# Side-chain swaps in a nanobody modeled against a SnoaL-like polyketide cyclase

The target is a SnoaL-like polyketide cyclase from *Chitinophaga*, possibly one domain of the full protein: MNKEIVKRFNEAFLEKGDLQAFDEIISPDFINHTAMPGISKGKDGILQLYRDVIQPALPDLRIEIYDMIAEGDTVVTRKAIIGTLHAPFMGMPGNGQQVIIPTIDIVKLKDGKYMEHWAERHIQQASI

The starting binder is a nanobody (VHH): EVQLVESGGGLVQAGGSLRLSCVASGIIFDFFLMAWYRQPPGNERDWVATIISSLLSSADSVKGRFTVSRDNAKNTLYLQMNSLEPEDTATYYCWDYDLDIWGQGTLVTVSS

A model of the two together, with the target as the first chain:
Amino acid sequence: MNKEIVKRFNEAFLEKGDLQAFDEIISPDFINHTAMPGISKGKDGILQLYRDVIQPALPDLRIEIYDMIAEGDTVVTRKAIIGTLHAPFMGMPGNGQQVIIPTIDIVKLKDGKYMEHWAERHIQQASI
Amino acid sequence: EVQLVESGGGLVQAGGSLRLSCVASGIIFDFFLMAWYRQPPGNERDWVATIISSLLSSADSVKGRFTVSRDNAKNTLYLQMNSLEPEDTATYYCWDYDLDIWGQGTLVTVSS
């Protein structure tokens, strides 16, 4: 069940921009512990980052999930963010090149909703 | 090598304005995330404002008074500081997120 919720967040929200999926999955009490400086750690911060930064840079964004490990309320996902860069993003100039951004994230859920999130990315290793 | 150099600091009366500049040298491409921090005398470095692409954000203590902007053609990040208060006295630093590099800082002193 928790793996299916995390899969839905990646597929419906991140890839397709489904705001209803976002609203159902992210708790109003959500905390993103690895929010970028100047981005709210709450639910509104993820939405702002997605709409104003991620989607303009990667309008064809896809997620490829390699591993998902669930224990208790915790899900760890090893994945890649894949797309064509249309704007500067995470140290890359946005010259229309294809990129692959390896990512590991950790989500803690409560009552089927995202409560806490951590992520690490290998930005300097992005494909070019 | 990319280097960041701040300028524009100085002594200003409370209620006054200053514009800080942070010029990036080296190979130019549009920066993704840059930020201003400040270190008040005897205190730790505090976040002031961030620019990510076109998204702007600032700390509550400076909201409405400070504005971050940049000029990509000049590789320059700006901090417009208005309605300055003595509590704004600090050394101001610019920082690039992806490169994790800092400038040398520029001192702003706000007198009563």
């Amino acid at each position: 069940m928790n793996k299916e919720i995390v899969k839905r967040f990646n597929e419906a929200f991140l890839e397709k921009g489904d705001l209803q999926a976002f609203d159902e999955i992210i708790s109003p009490d959500f905390i993103n512990h690895t929010a970028m400086p100047g981005i709210s750690k709450g639910k509104d911060g993820i939405l702002q980052l997605y709409r104003d930064v991620i989607q303009p840079a990667l309008p064809d964004l896809r997620i490829e999930i390699y591993d998902m490990i669930a224990e208790g309320d915790t899900v760890v996902t090893r994945k890649a963010i894949i797309g064509t860069l249309h704007a500067p993003f995470m140290g890359m100039p946005g010259n229309g090149q294809q990129v692959i951004i390896p990512t590991i994230d950790i989500v803690k859920l409560k009552d089927g909703k995202y409560m806490e999130h951590w992520a690490e990315r290998h930005i300097q290793q992005a494909s070019i | 090598e990319v280097q960041l150099v701040e300028s524009g600091g100085g002594l200003v009366q409370a209620g006054g304005s200053l514009r800080l500049s942070c010029v990036a040298s080296g190979i130019i491409f549009d920066f993704f995330l840059m930020a201003w921090y400040r270190q008040p005398p005897g205190n730790e470095r505090d976040w002031v404002a961030t620019i990510i692409s076109s998204l702007l954000s600032s700390a509550d203590s400076v909201k409405g008074r400070f504005t971050v902007s940049r000029d990509n053609a000049k590789n320059t990040l700006y901090l417009q500081m208005n309605s300055l208060e003595p509590e704004d006295t600090a050394t101001y630093y610019c920082w690039d997120y992806d490169l994790d590099i800092w400038g040398q800082g520029t001192l702003v002193t706000v007198s009563s």

The target site combines two loops, one carrying Met36, Pro37, Gly38 and Ile39 and the other Pro88, Phe89, Met90 and Gly91, with a helical surface that includes Gln48 and Val53. It is largely nonpolar, with exposed backbone available for hydrogen bonds. The nanobody meets it with all three CDRs and with Trp47 of its framework. Residues are numbered sequentially along each chain, without an antibody numbering scheme.

All structures here are computed rather than measured, so every effect on binding is a prediction. Each round makes its swaps in the working design, the best nanobody so far, and is compared with it.

## 1. Phe32Ile/Ile52Asp

The binder's Phe32, in CDR1, rests against target Met36, Val53, Phe89 and Met90, while its Ile52, in CDR2, contacts target Ile39 and Val53. Modeled together, Phe32Ile and Ile52Asp appear to impair binding severely, and are discarded. The variant has no reliable placement on the target. Removing an aromatic ring and putting a charge against nonpolar residues could each be costly, and this round cannot separate them.

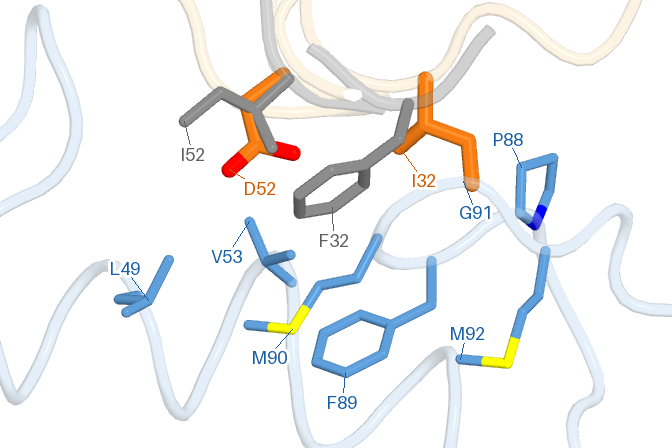
Phe32Ile/Ile52Asp laid onto the earlier design's pose near target Val53, Phe89 and Met90, with old side chains gray, new ones orange and target residues blue. Each close-up shows one of several predicted models, with close polar atoms joined by dashes; the text goes by what most predictions agree on, which may be fewer bonds.

## 2. Ser57Asn/Tyr97Arg

The binder's Ser57, in CDR2, touches target Gly38 and hydrogen-bonds to its backbone, and its Tyr97, in CDR3, lies against target Pro37. In the modeled complex, Ser57Asn/Tyr97Arg binds less favorably than the working design, which is retained. The binding geometry becomes uncertain. Asparagine may not reproduce serine's short-reach hydrogen bond, and arginine lacks an aromatic face for proline, so either swap could be responsible.

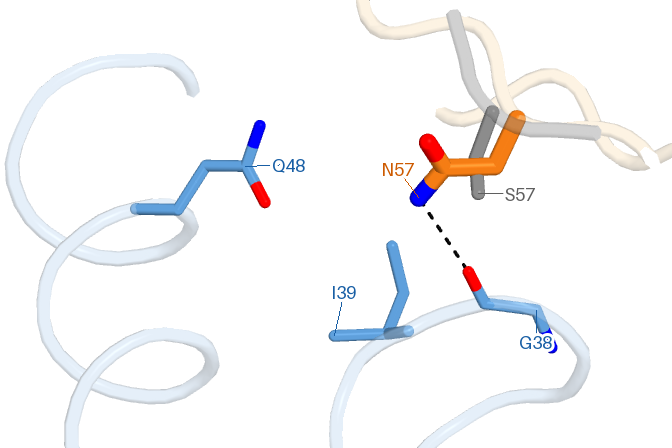
Ser57Asn with target Gly38, Ile39 and Gln48.

## 3. Ile52Leu/Tyr97Leu

Leucine replaces both the binder's Ile52, which meets target Ile39 and Val53, and its Tyr97, which meets target Pro37. The pair likely disfavors complex formation to a large degree and is dropped. No dependable pose emerges. Both new side chains are hydrophobic, which suggests that shape matters at one or both positions.

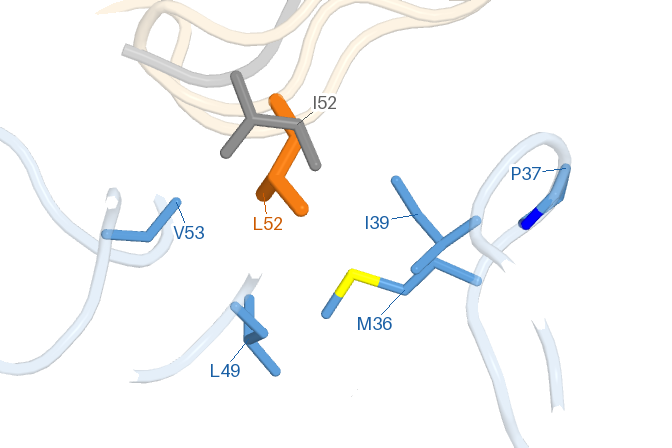
Ile52Leu with target Met36, Pro37, Ile39, Leu49 and Val53.

## 4. Ser53Ile

The binder's Ser53, in CDR2, only grazes target Val53 and Pro88. Ser53Ile pushes predicted binding sharply downward, so serine stays. The model cannot settle on a complex. Although the neighbors are nonpolar, there may be too little room for a bulky, branched side chain.

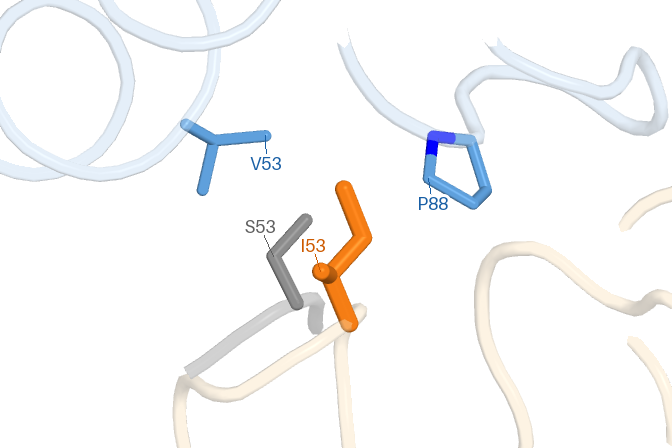
Ser53Ile with target Val53 and Pro88.

## 5. Phe29Val/Tyr97Leu

The binder's Phe29, in CDR1, has no persistent contact with the target, whereas its Tyr97 lies against target Pro37. With Phe29Val/Tyr97Leu, the nanobody is predicted to bind far less tightly, and neither swap is kept. Its position on the target is unresolved. Tyr97Leu is shared with round 3, which casts suspicion on losing that ring, but Phe29Val could also disturb the shape of CDR1.

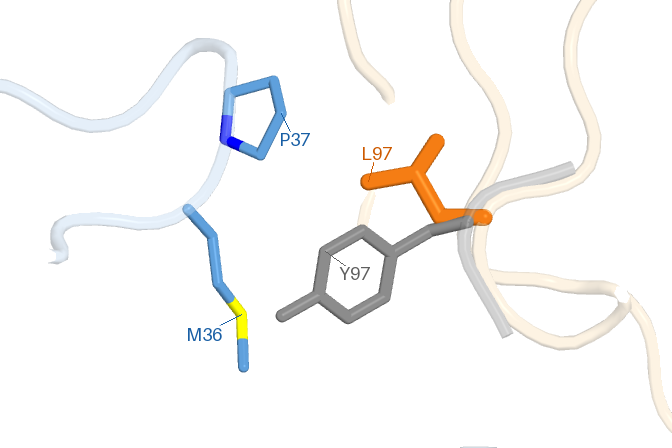
Tyr97Leu laid onto the earlier design's pose, with target Met36 and Pro37.

## 6. Phe29Tyr

This swap adds a hydroxyl to the binder's Phe29, which makes no lasting target contact. In the model, Phe29Tyr appears to leave binding essentially unaffected, and the working design stands. The tyrosine reaches target Gly91, but this peripheral contact seems to contribute little.

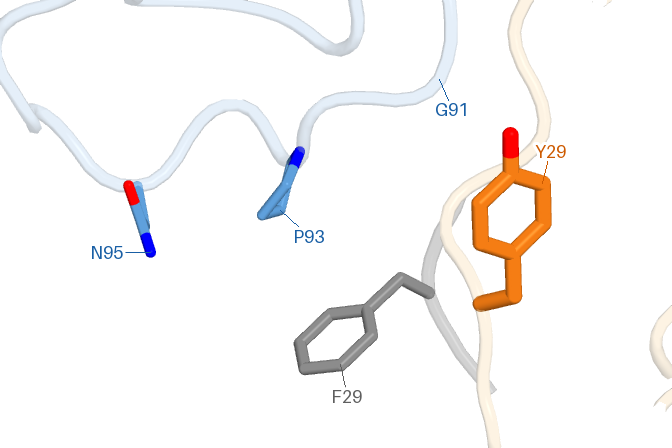
Phe29Tyr with target Gly91, Pro93 and Asn95.

## 7. Phe32Asp

Aspartate replaces the binder's Phe32 amid target Met36, Val53, Phe89 and Met90. The computed variant binds far less favorably than the working design and is set aside. It yields no trustworthy pose. A short carboxylate would probably leave this hydrophobic cluster unfilled and give up water without gaining a polar partner.

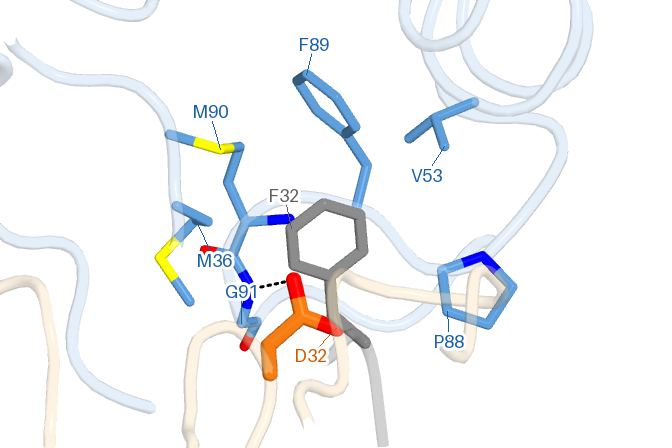
Phe32Asp with target Met36, Val53 and Pro88 through Gly91.

## 8. Phe32His

The binder's Phe32, still facing the same nonpolar cluster, now becomes histidine. This swap likely disfavors complex formation strongly and is not adopted. The arrangement of the two proteins is again uncertain. Aromaticity alone seems insufficient, presumably because the imidazole ring is smaller and more polar than a phenyl ring.

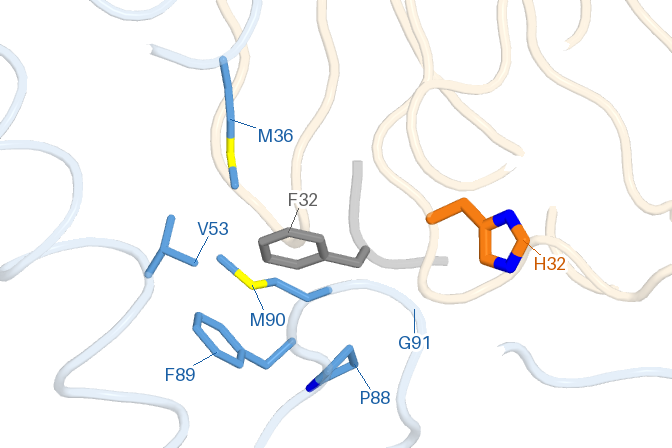
Phe32His with target Met36, Val53 and Pro88 through Gly91.

## 9. Phe32Ile/Ser57Thr

These swaps alter the binder's Phe32, in the cluster around target Phe89, and its Ser57, which hydrogen-bonds to target Gly38. Together they drive predicted binding far down and are discarded. No well-defined complex results. As in round 1, isoleucine may cover too little of the cluster, though threonine's extra methyl could also crowd the target backbone.

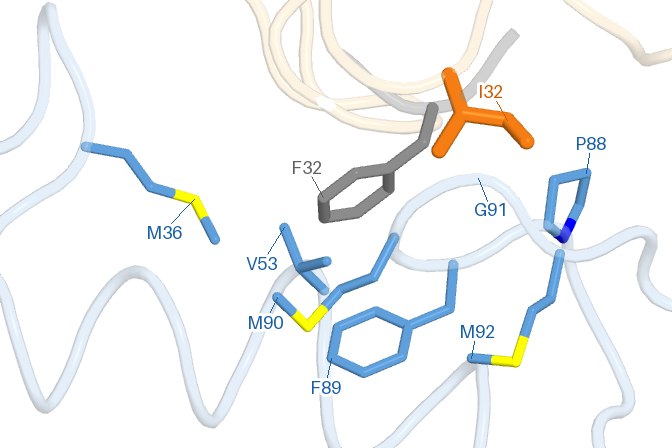
Phe32Ile with target Met36, Val53 and Pro88 through Met92.

## 10. Leu33Tyr

The binder's Leu33, in CDR1, contacts target Met36. With Leu33Tyr, the modeled nanobody appears to bind much less tightly, so leucine remains. The variant cannot be placed with confidence. A long, rigid phenol may overfill the space beside the target's Met36 loop.

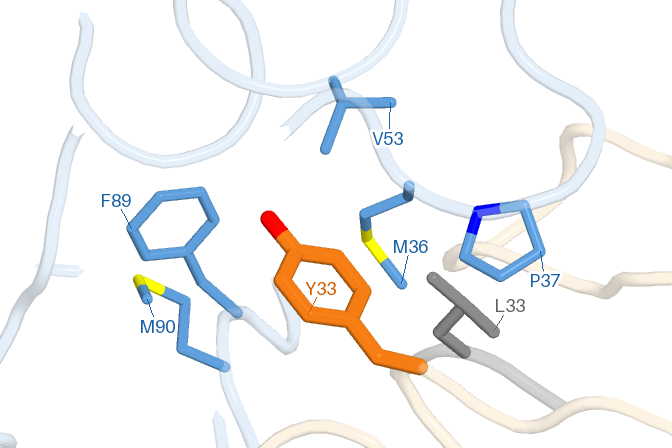
Leu33Tyr with target Met36, Pro37, Val53, Phe89 and Met90.

## 11. Asp30Val/Phe32Trp

In CDR1, the binder's Asp30 touches target Pro88, and its Phe32 occupies the cluster of target Met36, Val53, Phe89 and Met90. Modeling Asp30Val/Phe32Trp indicates enhanced binding, and this variant becomes the working design. Val30 contacts target Gly91, Met92 and Pro93, while Trp32 keeps the phenylalanine's partners and adds target Pro88. A broad, mostly nonpolar ring fits the pattern of earlier swaps at position 32, and valine plausibly suits the uncharged loop better than aspartate. The gain cannot be assigned to either alone.

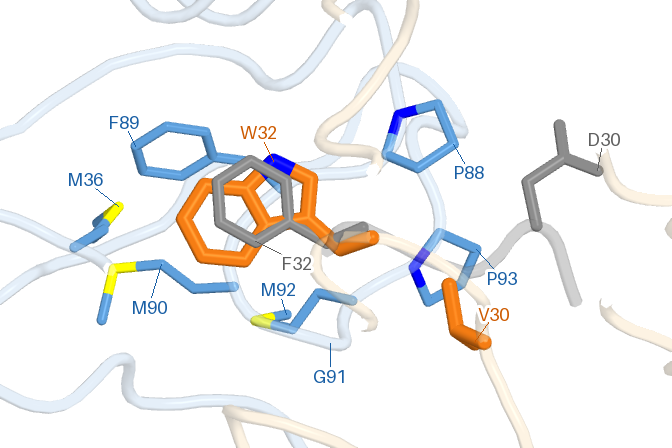
Asp30Val/Phe32Trp with target Met36 and Pro88 through Pro93.

## 12. Ser53Ala/Asp98Val

The binder's Ser53 brushes target Val53 and Pro88. Its Asp98, in CDR3, contacts target Met90 and Gly91 and hydrogen-bonds to the latter's backbone. In the computed complex, Ser53Ala/Asp98Val binds more favorably than the working design and replaces it.

Ala53 settles against target Val53, and Val98 retains Met90 and Gly91 without the hydrogen bond. The binder's Trp32 also loses touch with target Pro88. Reduced polarity at one or both swapped positions may outweigh these losses, with alanine small enough to fit where isoleucine apparently does not.

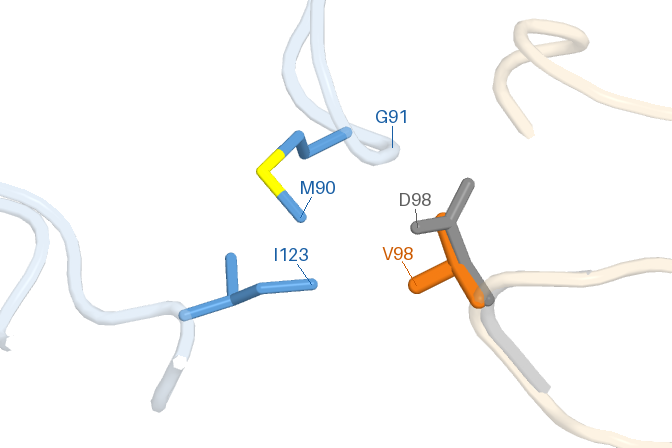
Asp98Val with target Met90, Gly91 and Ile123.

## 13. Phe31Gln

The binder's Phe31, in CDR1, makes only glancing contact with target Pro88. Phe31Gln likely favors complex formation and is carried forward. Glutamine touches Pro88 just as lightly, so the contacts do not explain the gain. A polar residue may simply suit this peripheral position.

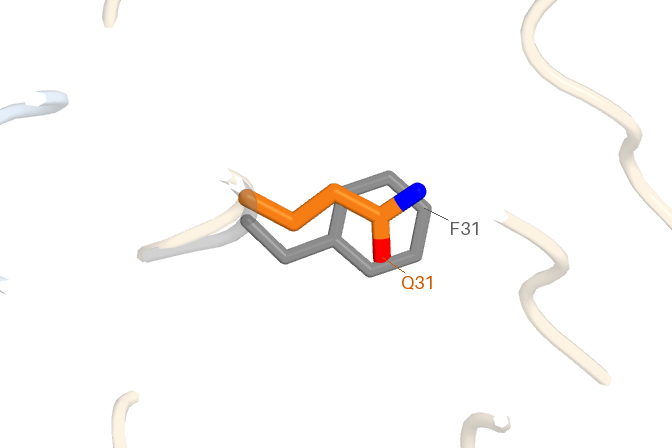
Phe31Gln, with no target residue close enough to be drawn.

## 14. Ile52Phe

In the current working design, the binder's Ile52 rests against target Val53. Ile52Phe moves predicted binding downward, and isoleucine is retained. The ring reaches target Met36, Ile39 and Leu49 as well as Val53, so wider contact does not guarantee a better fit. Its bulk may strain the surrounding interface, and a preference for isoleucine's shape would also be consistent with rounds 1 and 3.

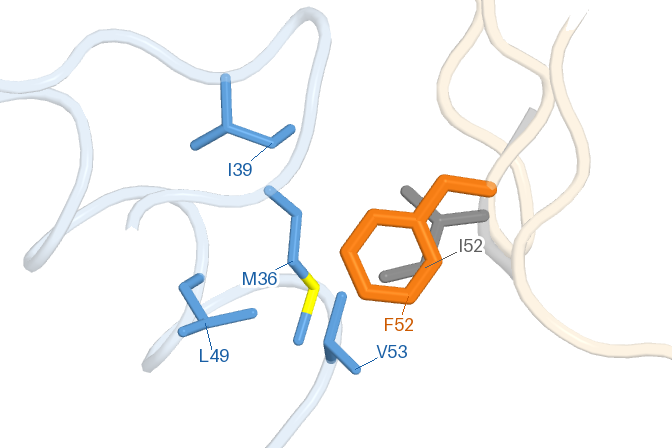
Ile52Phe with target Met36, Ile39, Leu49 and Val53.

## 15. Leu55Ile

The binder's Leu55, in CDR2, lies against target Ile39, Gln48 and Asp52. With Leu55Ile, the nanobody is expected to bind more tightly, and the swap joins the working design. Isoleucine preserves those contacts and adds target Val53. Since the two residues are isomers, the gain probably comes from branching that better matches the helical surface.

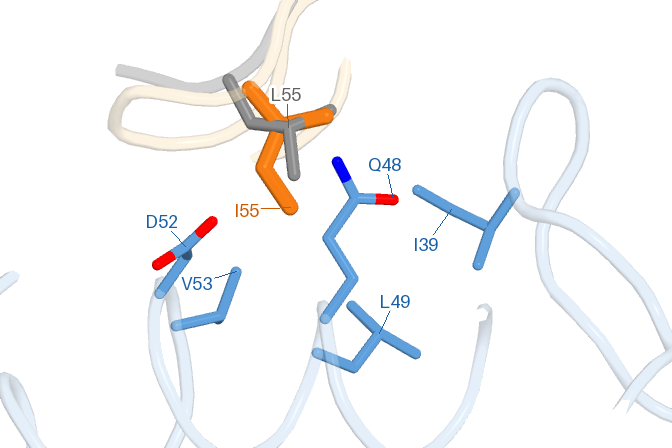
Leu55Ile with target Ile39, Gln48, Leu49, Asp52 and Val53.

## 16. Leu33Gly/Ile55Val

The binder's Leu33 contacts target Met36, and its Ile55 spans target Ile39, Gln48, Asp52 and Val53. When modeled, Leu33Gly/Ile55Val appears to impair binding, leaving the working design unchanged.

Gly33 has no steady partner, and Val55 only skims the residues that isoleucine covers. Elsewhere, the binder's Ile52 gains target Met36, its Ala53 regains target Val53, its Tyr97 shifts from target Pro37 to Met90, and its Val98 loses target Gly91. The smaller side chains probably leave gaps that this rearrangement cannot make up for, although their separate costs are unknown.

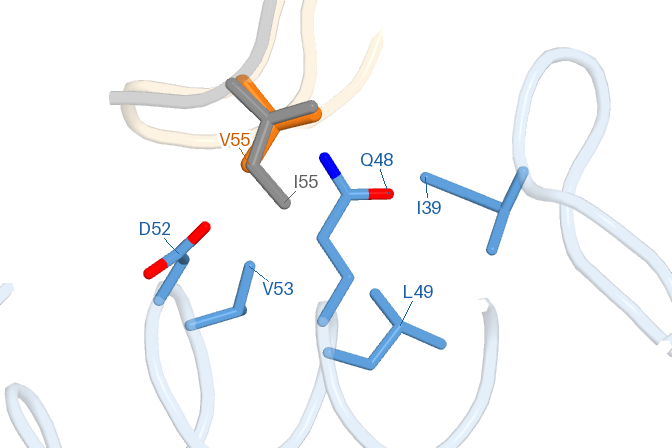
Ile55Val with target Ile39, Gln48, Leu49, Asp52 and Val53.

## The resulting design

The best design overall is that of round 15, Asp30Val/Phe31Gln/Phe32Trp/Ser53Ala/Leu55Ile/Asp98Val. It is predicted to bind far better than the starting nanobody, through a confidently modeled interface.

Its sequence is: EVQLVESGGGLVQAGGSLRLSCVASGIIFVQWLMAWYRQPPGNERDWVATIIASILSSADSVKGRFTVSRDNAKNTLYLQMNSLEPEDTATYYCWDYVLDIWGQGTLVTVSS

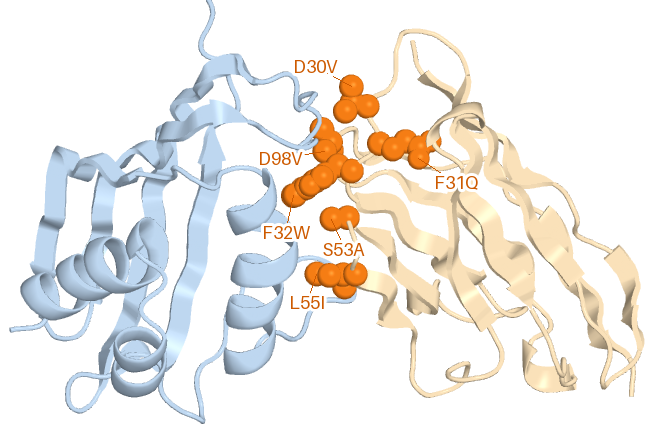
The whole final complex, with the target pale blue, the binder pale orange and side chains that differ from the start as orange spheres.

## What the target wants from a binder

The predictions favor a closely fitted, mostly hydrophobic surface. At its center, binder position 32 needs a large, nonpolar aromatic ring against target Met36, Val53, Phe89 and Met90, supplied here by tryptophan. Medium-sized aliphatic residues accompany it: Leu33 against target Met36, Ile52 against target Val53, and Ile55 across target Ile39 and the helical surface. At binder positions 30 and 98, the favored design has valine in place of aspartate beside the target's Gly91 loop, although each swap is tested only with a partner. Binder position 53 is best kept small, and position 31 can be polar.

Along the target's Pro37 and Gly38, the favored design retains backbone hydrogen bonds from binder Thr50 and Ser57, together with aromatic contacts from Trp47, Trp95 and Tyr97. The evidence here is weaker, since Ser57 and Tyr97 are never swapped alone and the others are never varied.

The models argue against small or polar residues at binder position 32, extra bulk at 33, 52 or 53, and shrinking 33 and 55 together. Throughout, they favor side chains that match the available space over those that merely touch more of the target.